Q: The target is small ribosomal subunit protein bS18: MVRKQTKCRFCNDENLEIDYKNVDLLKQFISDTGKILPRRVTKVCLKHQRKLSKEIKRAREMALIPFVVDIYK

The starting minibinder is: SRKEEEKKERERLNFIDEQIEKNKDWLMKNAMKAIEYGTEKDLRKLKRSFKKQIKKTKSPVAKEIFKEALKRVEEKLQ

Backbone model:
């Protein structure tokens, strides 16, 4: 699927900051078990997906979001 | 730098602690699920992560959560 950067929420909204302290925002990009959702689901660009992953991992370190394991067998 | 920087840091830590307390049940339920359904490899990874965070975290609420989770993962491994 070929898209301009217009499909990425964070490219199009400067007020929407990816920050580990914003648990409500980060929850939108994790599964019910706390796994980081793939880009196909999140619809963010690679740059912002990397930032999202970094801040979610940081949130896990602060106990704001649970640690997860891969439960797919 | 006045008391303003100390106030901002205190407010940030208070916010973090409030979020942890608000979501404590969710955090513990998911930790227990990960411990119960995780492979031995997953559990060893969790153990290392929890030990690291206990040492590193500045939040006493977070530290207690990680300590309890660590205890549970060690019980499962041993």
């Amino acid at each position: 699927m070929v898209r301009k950067q217009t499909k990425c929420r964070f490219c199009n909204d400067e007020n929407l900051e990816i920050d580990y302290k914003n648990v409500d925002l980060l929850k939108q990009f994790i599964s019910d078990t706390g796994k980081i959702l793939p880009r196909r689901v999140t619809k963010v660009c690679l740059k912002h997906q990397r930032k999202l992953s970094k801040e979610i991992k940081r949130a896990r370190e602060m106990a704001l979001i649970p640690f997860v394991v891969d439960i797919y067998k | 730098s006045r008391k303003e920087e100390e106030k901002k840091e205190r407010e940030r830590l208070n916010f973090i602690d409030e979020q942890i307390e608000k979501n404590k049940d969710w955090l513990m339920k998911n930790a227990m699920k990960a411990i119960e359904y995780g492979t031995e490899k997953d559990l060893r990874k969790l153990k290392r992560s929890f030990k690291k965070q206990i040492k590193k975290t500045k939040s006493p609420v977070a530290k207690e959560i990680f300590k309890e989770a660590l205890k549970r993962v060690e019980e499962k491994l041993q």

A: Every structure and outcome here reflects a computed picture of the interface rather than a laboratory measurement.

Q: What does I65Y do in the binder's third helix?

A: The starting design has no reliable placement on the target, so I65 has no contacts to compare. The variant is predicted to bind better and becomes the parent sequence. Y65 rests against target A63, though that contact alone doesn't explain the gain.

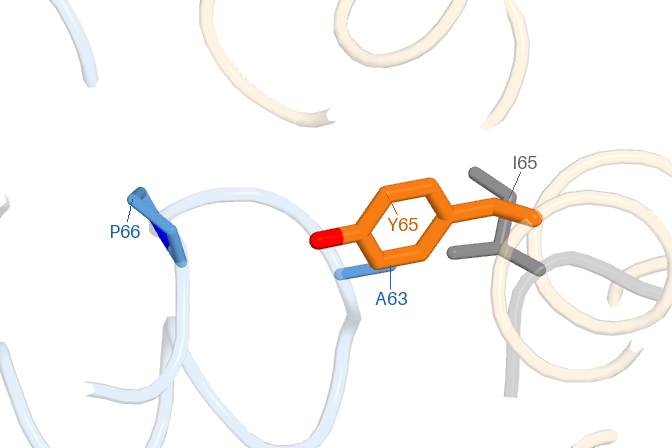
I65Y beside target A63 and P66, with the old side chain gray, the new one orange and target residues blue. In every panel, a dashed line is a polar contact in that particular model; the text follows the consensus of the predictions, so the two can differ.

Q: In helix 2, binder Q53 lies against target E61. What about Q53H?

A: Predicted binding is about the same, so Q53 stays. Histidine also meets E61, suggesting that either polar side chain can serve here.

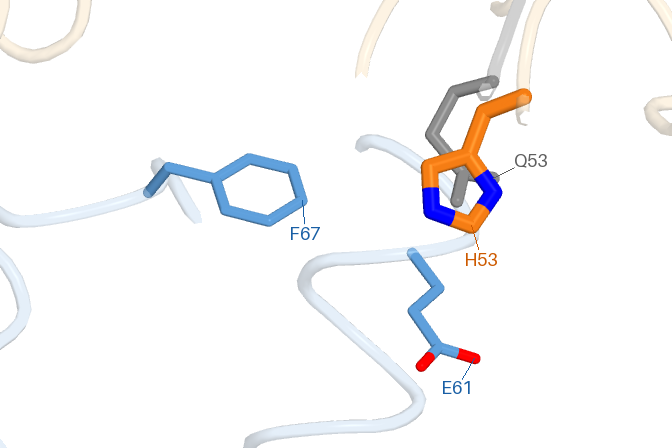
Q53H with target E61 and F67.

Q: N30, in helix 1, touches target T33 and P66. How does N30D fare?

A: It is expected to be a far weaker binder and is dropped. The binder no longer has a dependable position on the target. The added negative charge may be repelled by nearby target D32, but that is an inference.

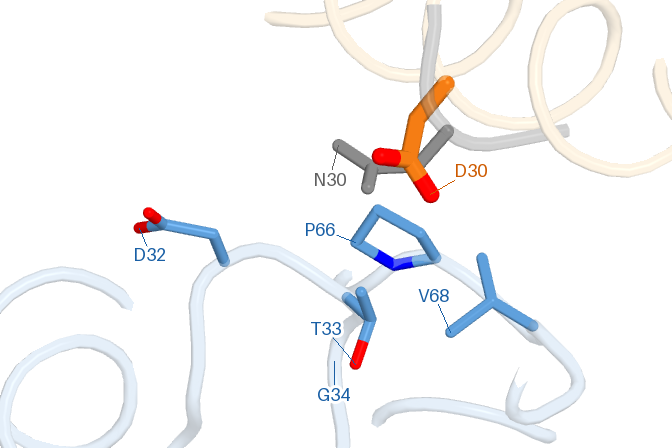
N30D near target D32, T33 and P66.

Q: Its neighbor A31 makes no consistent target contact. What happens with A31Q?

A: This variant is predicted to bind better, and the edit joins the parent sequence. Q31 reaches target P66 and F67 and hydrogen-bonds to the F67 backbone, probably anchoring that loop in a way alanine cannot. Binder Q53 also gains contact with F67, while binder Q19 loses target L64.

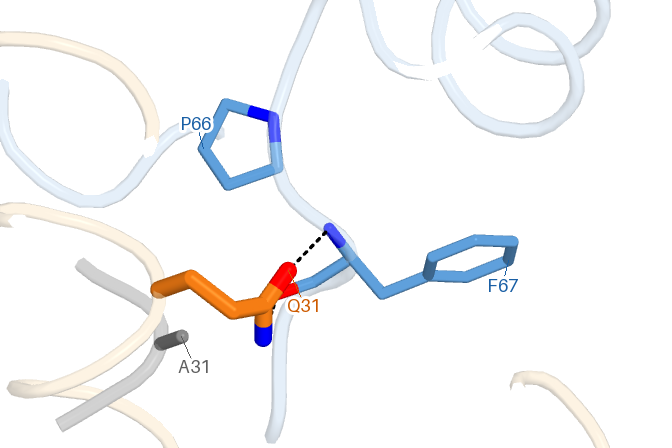
A31Q beside target P66 and F67.

Q: Earlier in helix 1, R12 hydrogen-bonds to target Y20. And R12Q?

A: Little changes in predicted binding, and R12 remains. Glutamine loses the bond and only grazes target K21, so that bond appears dispensable.

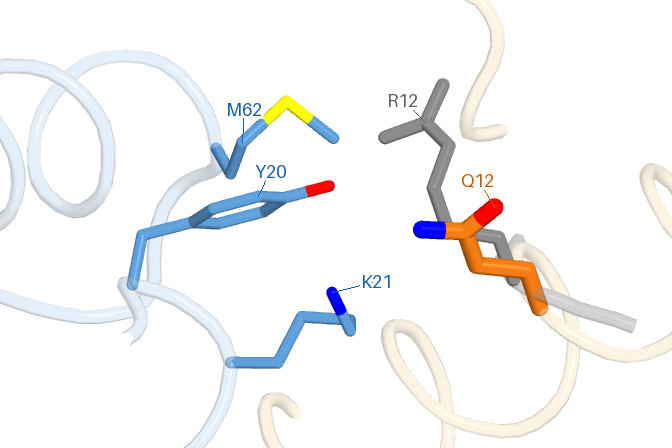
R12Q with target Y20, K21 and M62.

Q: W26, also in helix 1, sits against target K27, I30, I65 and P66. What does W26F do?

A: A weaker binder is expected, so tryptophan stays. Phenylalanine keeps K27 and P66 but loses both isoleucines. Its smaller ring probably cannot span this hydrophobic patch.

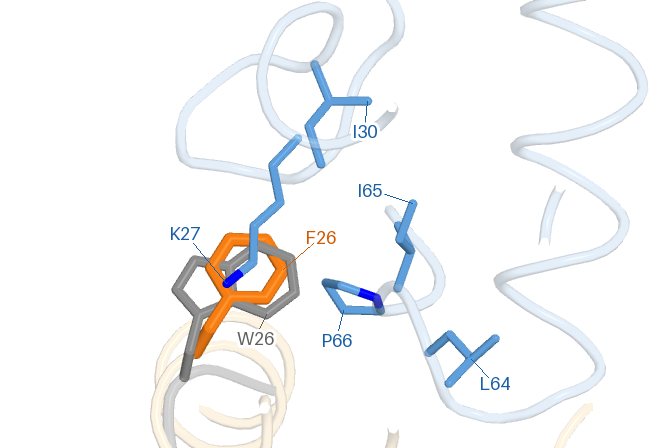
W26F among target K27, I30, I65 and P66.

Q: Next door, L27 contacts target A63, I65 and P66. How about L27F?

A: It is predicted to bind worse and is set aside. Phenylalanine touches the same residues, but binder I20 loses target A63 while binder I16 gains target K21. The bulkier ring may nudge helix 1 out of its close fit.

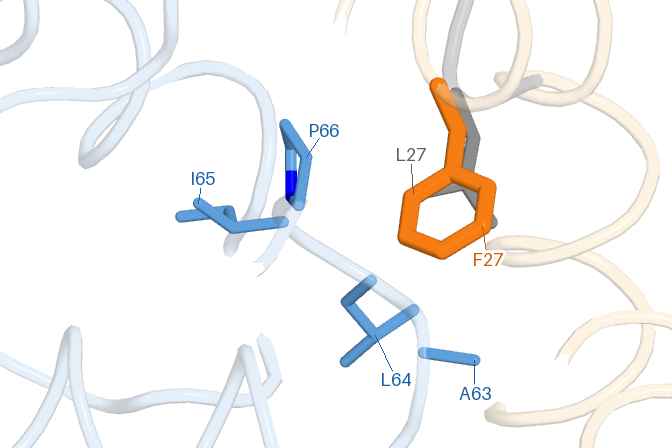
L27F facing target A63, I65 and P66.

Q: D42, in helix 2, leans on target V69. What follows from D42G?

A: The variant is expected to be a stronger binder and becomes the parent sequence. Glycine only brushes target V69 and D70. However, binder Y37 now touches target I71, and backbone-to-backbone hydrogen bonds join binder Y37 to target Y72 and binder T39 to target D70. Removing an acidic side chain near D70 plausibly lets the target's tail settle alongside the binder.

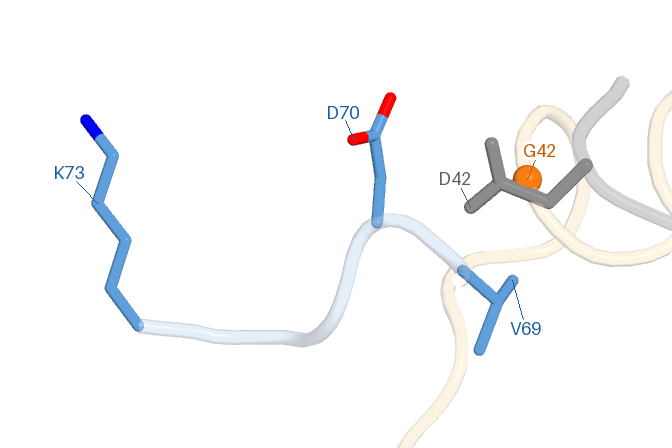
D42G near target V69, D70 and K73.

Q: Binder Q31 contacts target P66 and F67 and bonds to the F67 backbone. What if Q31A restores alanine?

A: That variant is predicted to bind worse, so Q31 is kept. Alanine makes no lasting contact, and binder T39 loses a hydrogen bond to the target D70 backbone, although binder N30 gains P66. This supports an anchoring role for glutamine.

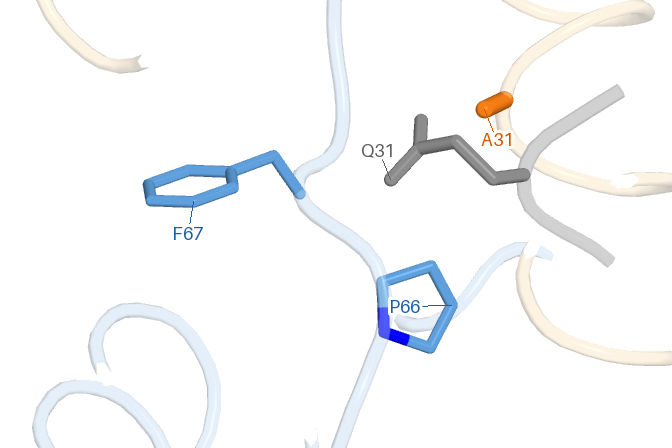
Q31A beside target P66 and F67.

Q: G38, in the loop after helix 1, skims target V69 through Y72. What does G38M do?

A: It is predicted to bind about as well, leaving the parent sequence unchanged. Methionine lies against target V68 and V69. Binder K33, A34 and K45 pick up target D32, V68 and V69 respectively, while binder T39 loses target I71. The gains and the loss may offset each other.

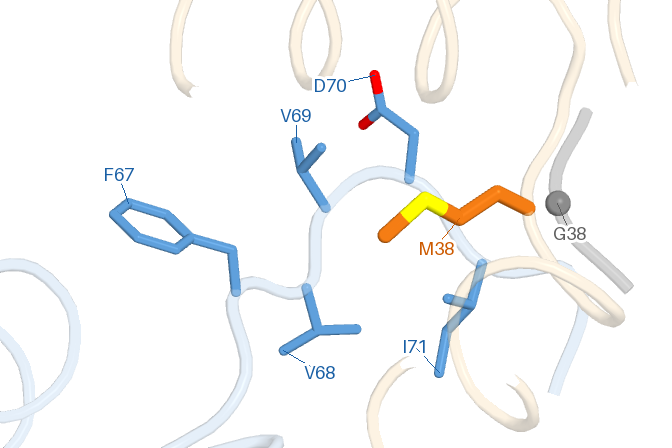
G38M alongside target F67 through I71.

Q: And G38L, replacing the same lightly touching glycine?

A: Here a weaker binder is expected, and glycine stays. Leucine contacts target V69, binder Y37 shifts from target I71 to T33, and binder K33 and K41 gain target D32 and I71 respectively. The backbone pairing with target D70 and Y72 disappears. Branched leucine may disrupt an arrangement that flexible methionine can accommodate.

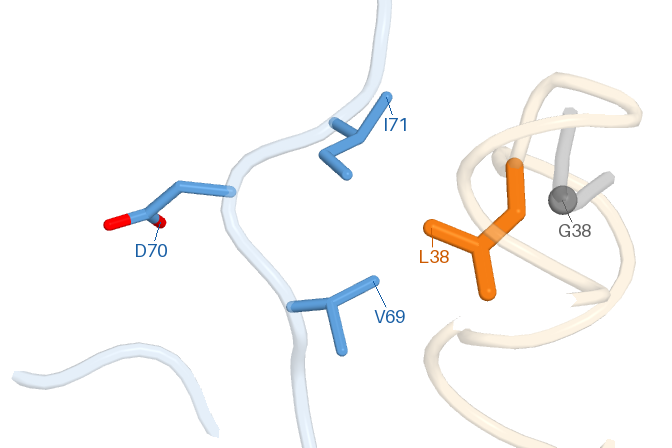
G38L with target V69, D70 and I71.

Q: In that loop, T39 touches target D70, I71 and Y72 and hydrogen-bonds to the D70 backbone. What about T39D?

A: The variant is predicted to bind worse and is not kept. Aspartate holds no stable contact, and binder Y37 loses its backbone bond to Y72. Repulsion from D70 likely loosens the tail.

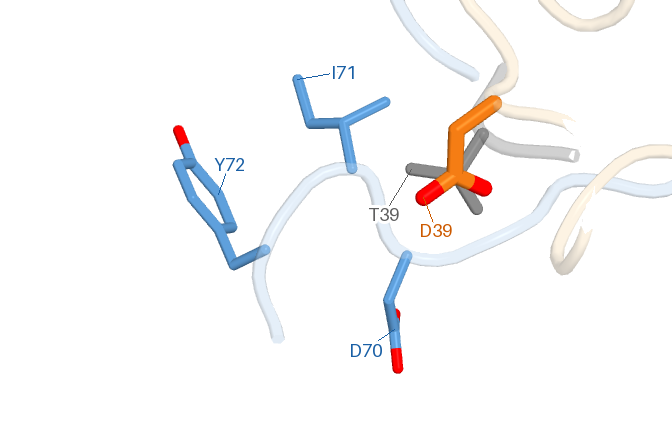
T39D near target D70, I71 and Y72.

Q: Back in helix 1, I20 meets target A63 and L64. How does I20L compare?

A: It is expected to be a weaker binder, so isoleucine remains. Leucine keeps only A63, and binder I16 loses target Y20. Since the two side chains are the same size, the position of the branch seems to matter.

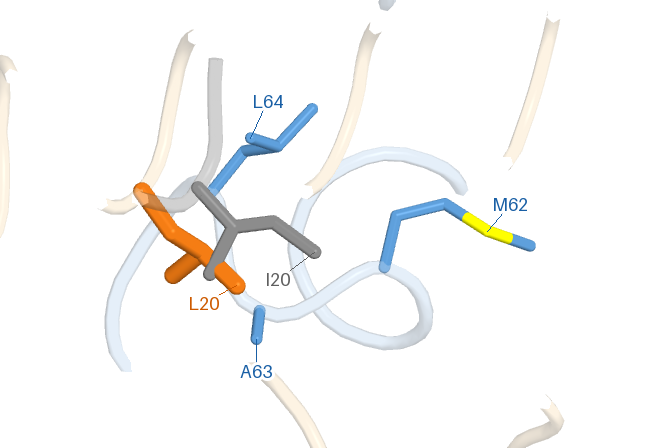
I20L beside target M62, A63 and L64.

Q: F66, in helix 3, contacts target E61, A63 and F67. What happens with F66D?

A: It is predicted to bind far worse and is discarded. Aspartate scarcely reaches A63, and binder S49 loses F67. Binder A34 gains target V69 and binder Q53 bonds to the E61 backbone, but these apparently cannot make up for losing the ring and placing an acid near E61.

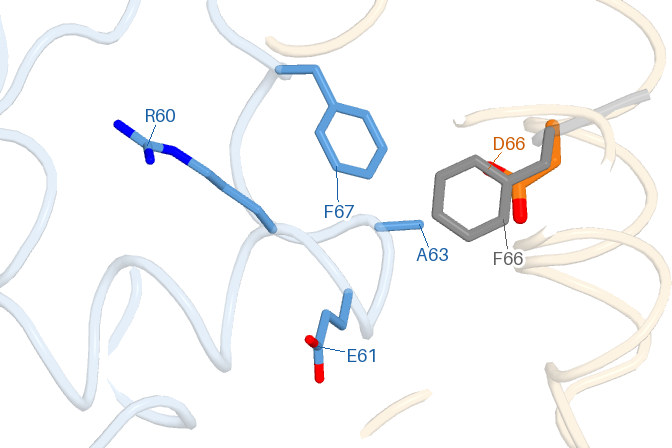
F66D among target R60, E61, A63 and F67.

Q: I16, in helix 1, touches target Y20 and M62. And I16V?

A: Expected binding is essentially unchanged, and I16 stays. The shorter valine keeps M62 but loses Y20, suggesting that this Y20 contact contributes little.

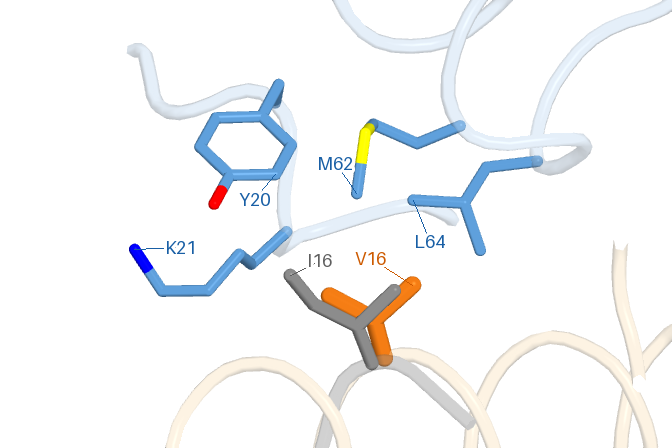
I16V with target Y20, K21, M62 and L64.

Q: What if F66R replaces the binder ring that meets target E61, A63 and F67?

A: A far weaker binder is expected, so F66 remains. Arginine touches A63 and hydrogen-bonds to the backbones of target R60 and E61, and binder N30 gains target D32. Yet binder L27, S49 and Q53 lose A63, F67 and E61 respectively. With either charge, position 66 gives up F67, which points to a need for hydrophobic packing.

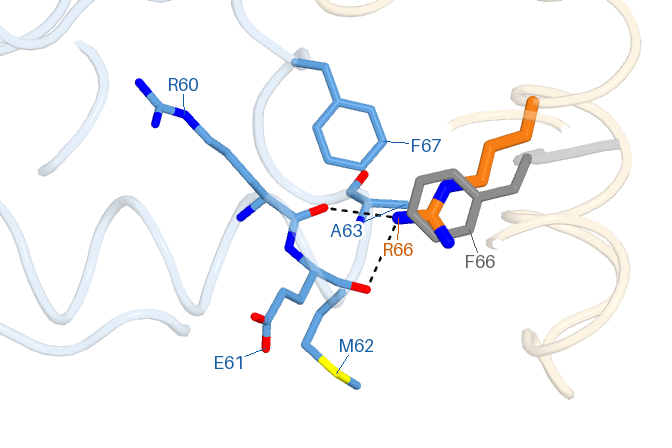
F66R near target R60, E61, A63 and F67.

Q: Binder Y65 rests against target A63. What does Y65V do?

A: It is predicted to bind about equally well, and Y65 is retained. Valine also contacts A63, so an aromatic ring seems unnecessary. The contacts don't explain why the similar isoleucine fares worse than tyrosine.

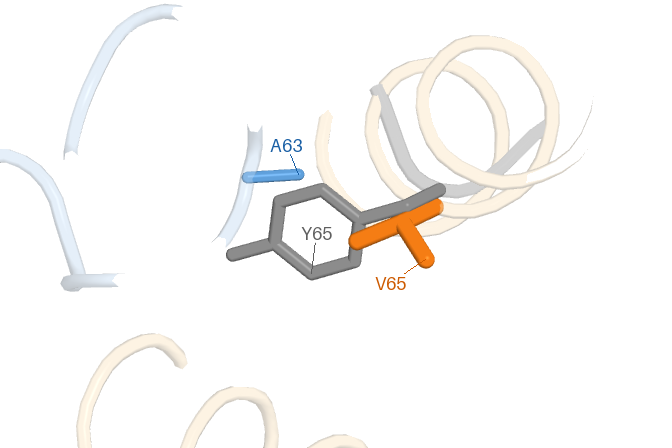
Y65V beside target A63.

Q: Which design comes out best overall?

A: The parent sequence carrying A31Q, D42G and I65Y has a confidently modelled interface and is predicted to bind far better than the start: SRKEEEKKERERLNFIDEQIEKNKDWLMKNQMKAIEYGTEKGLRKLKRSFKKQIKKTKSPVAKEYFKEALKRVEEKLQ

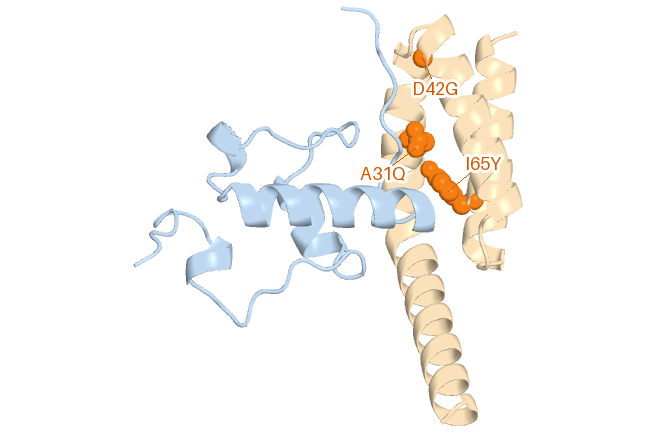
The final complex, with the target pale blue, the binder pale orange and the side chains that differ from the start as orange spheres.

Q: What does this target want from a binder?

A: The predictions favor closely fitted hydrophobic side chains over the target loop from A63 to F67: isoleucine at binder position 20, tryptophan at 26, leucine at 27 and phenylalanine at 66. They also favor hydrogen bonds to the target's backbone, from binder Q31 to F67 and from binder Y37 and T39 to the tail, with glycine at 42 apparently making room.

Binder positions 12, 16, 53 and 65 tolerate R12Q, I16V, Q53H and Y65V, and position 38 accepts glycine or methionine. The predictions argue against aspartate at 30, 39 or 42, either charge at 66 and leucine at 38. Even the conservative edits at 20, 26 and 27 are expected to weaken binding, so shape appears to matter along with hydrophobicity.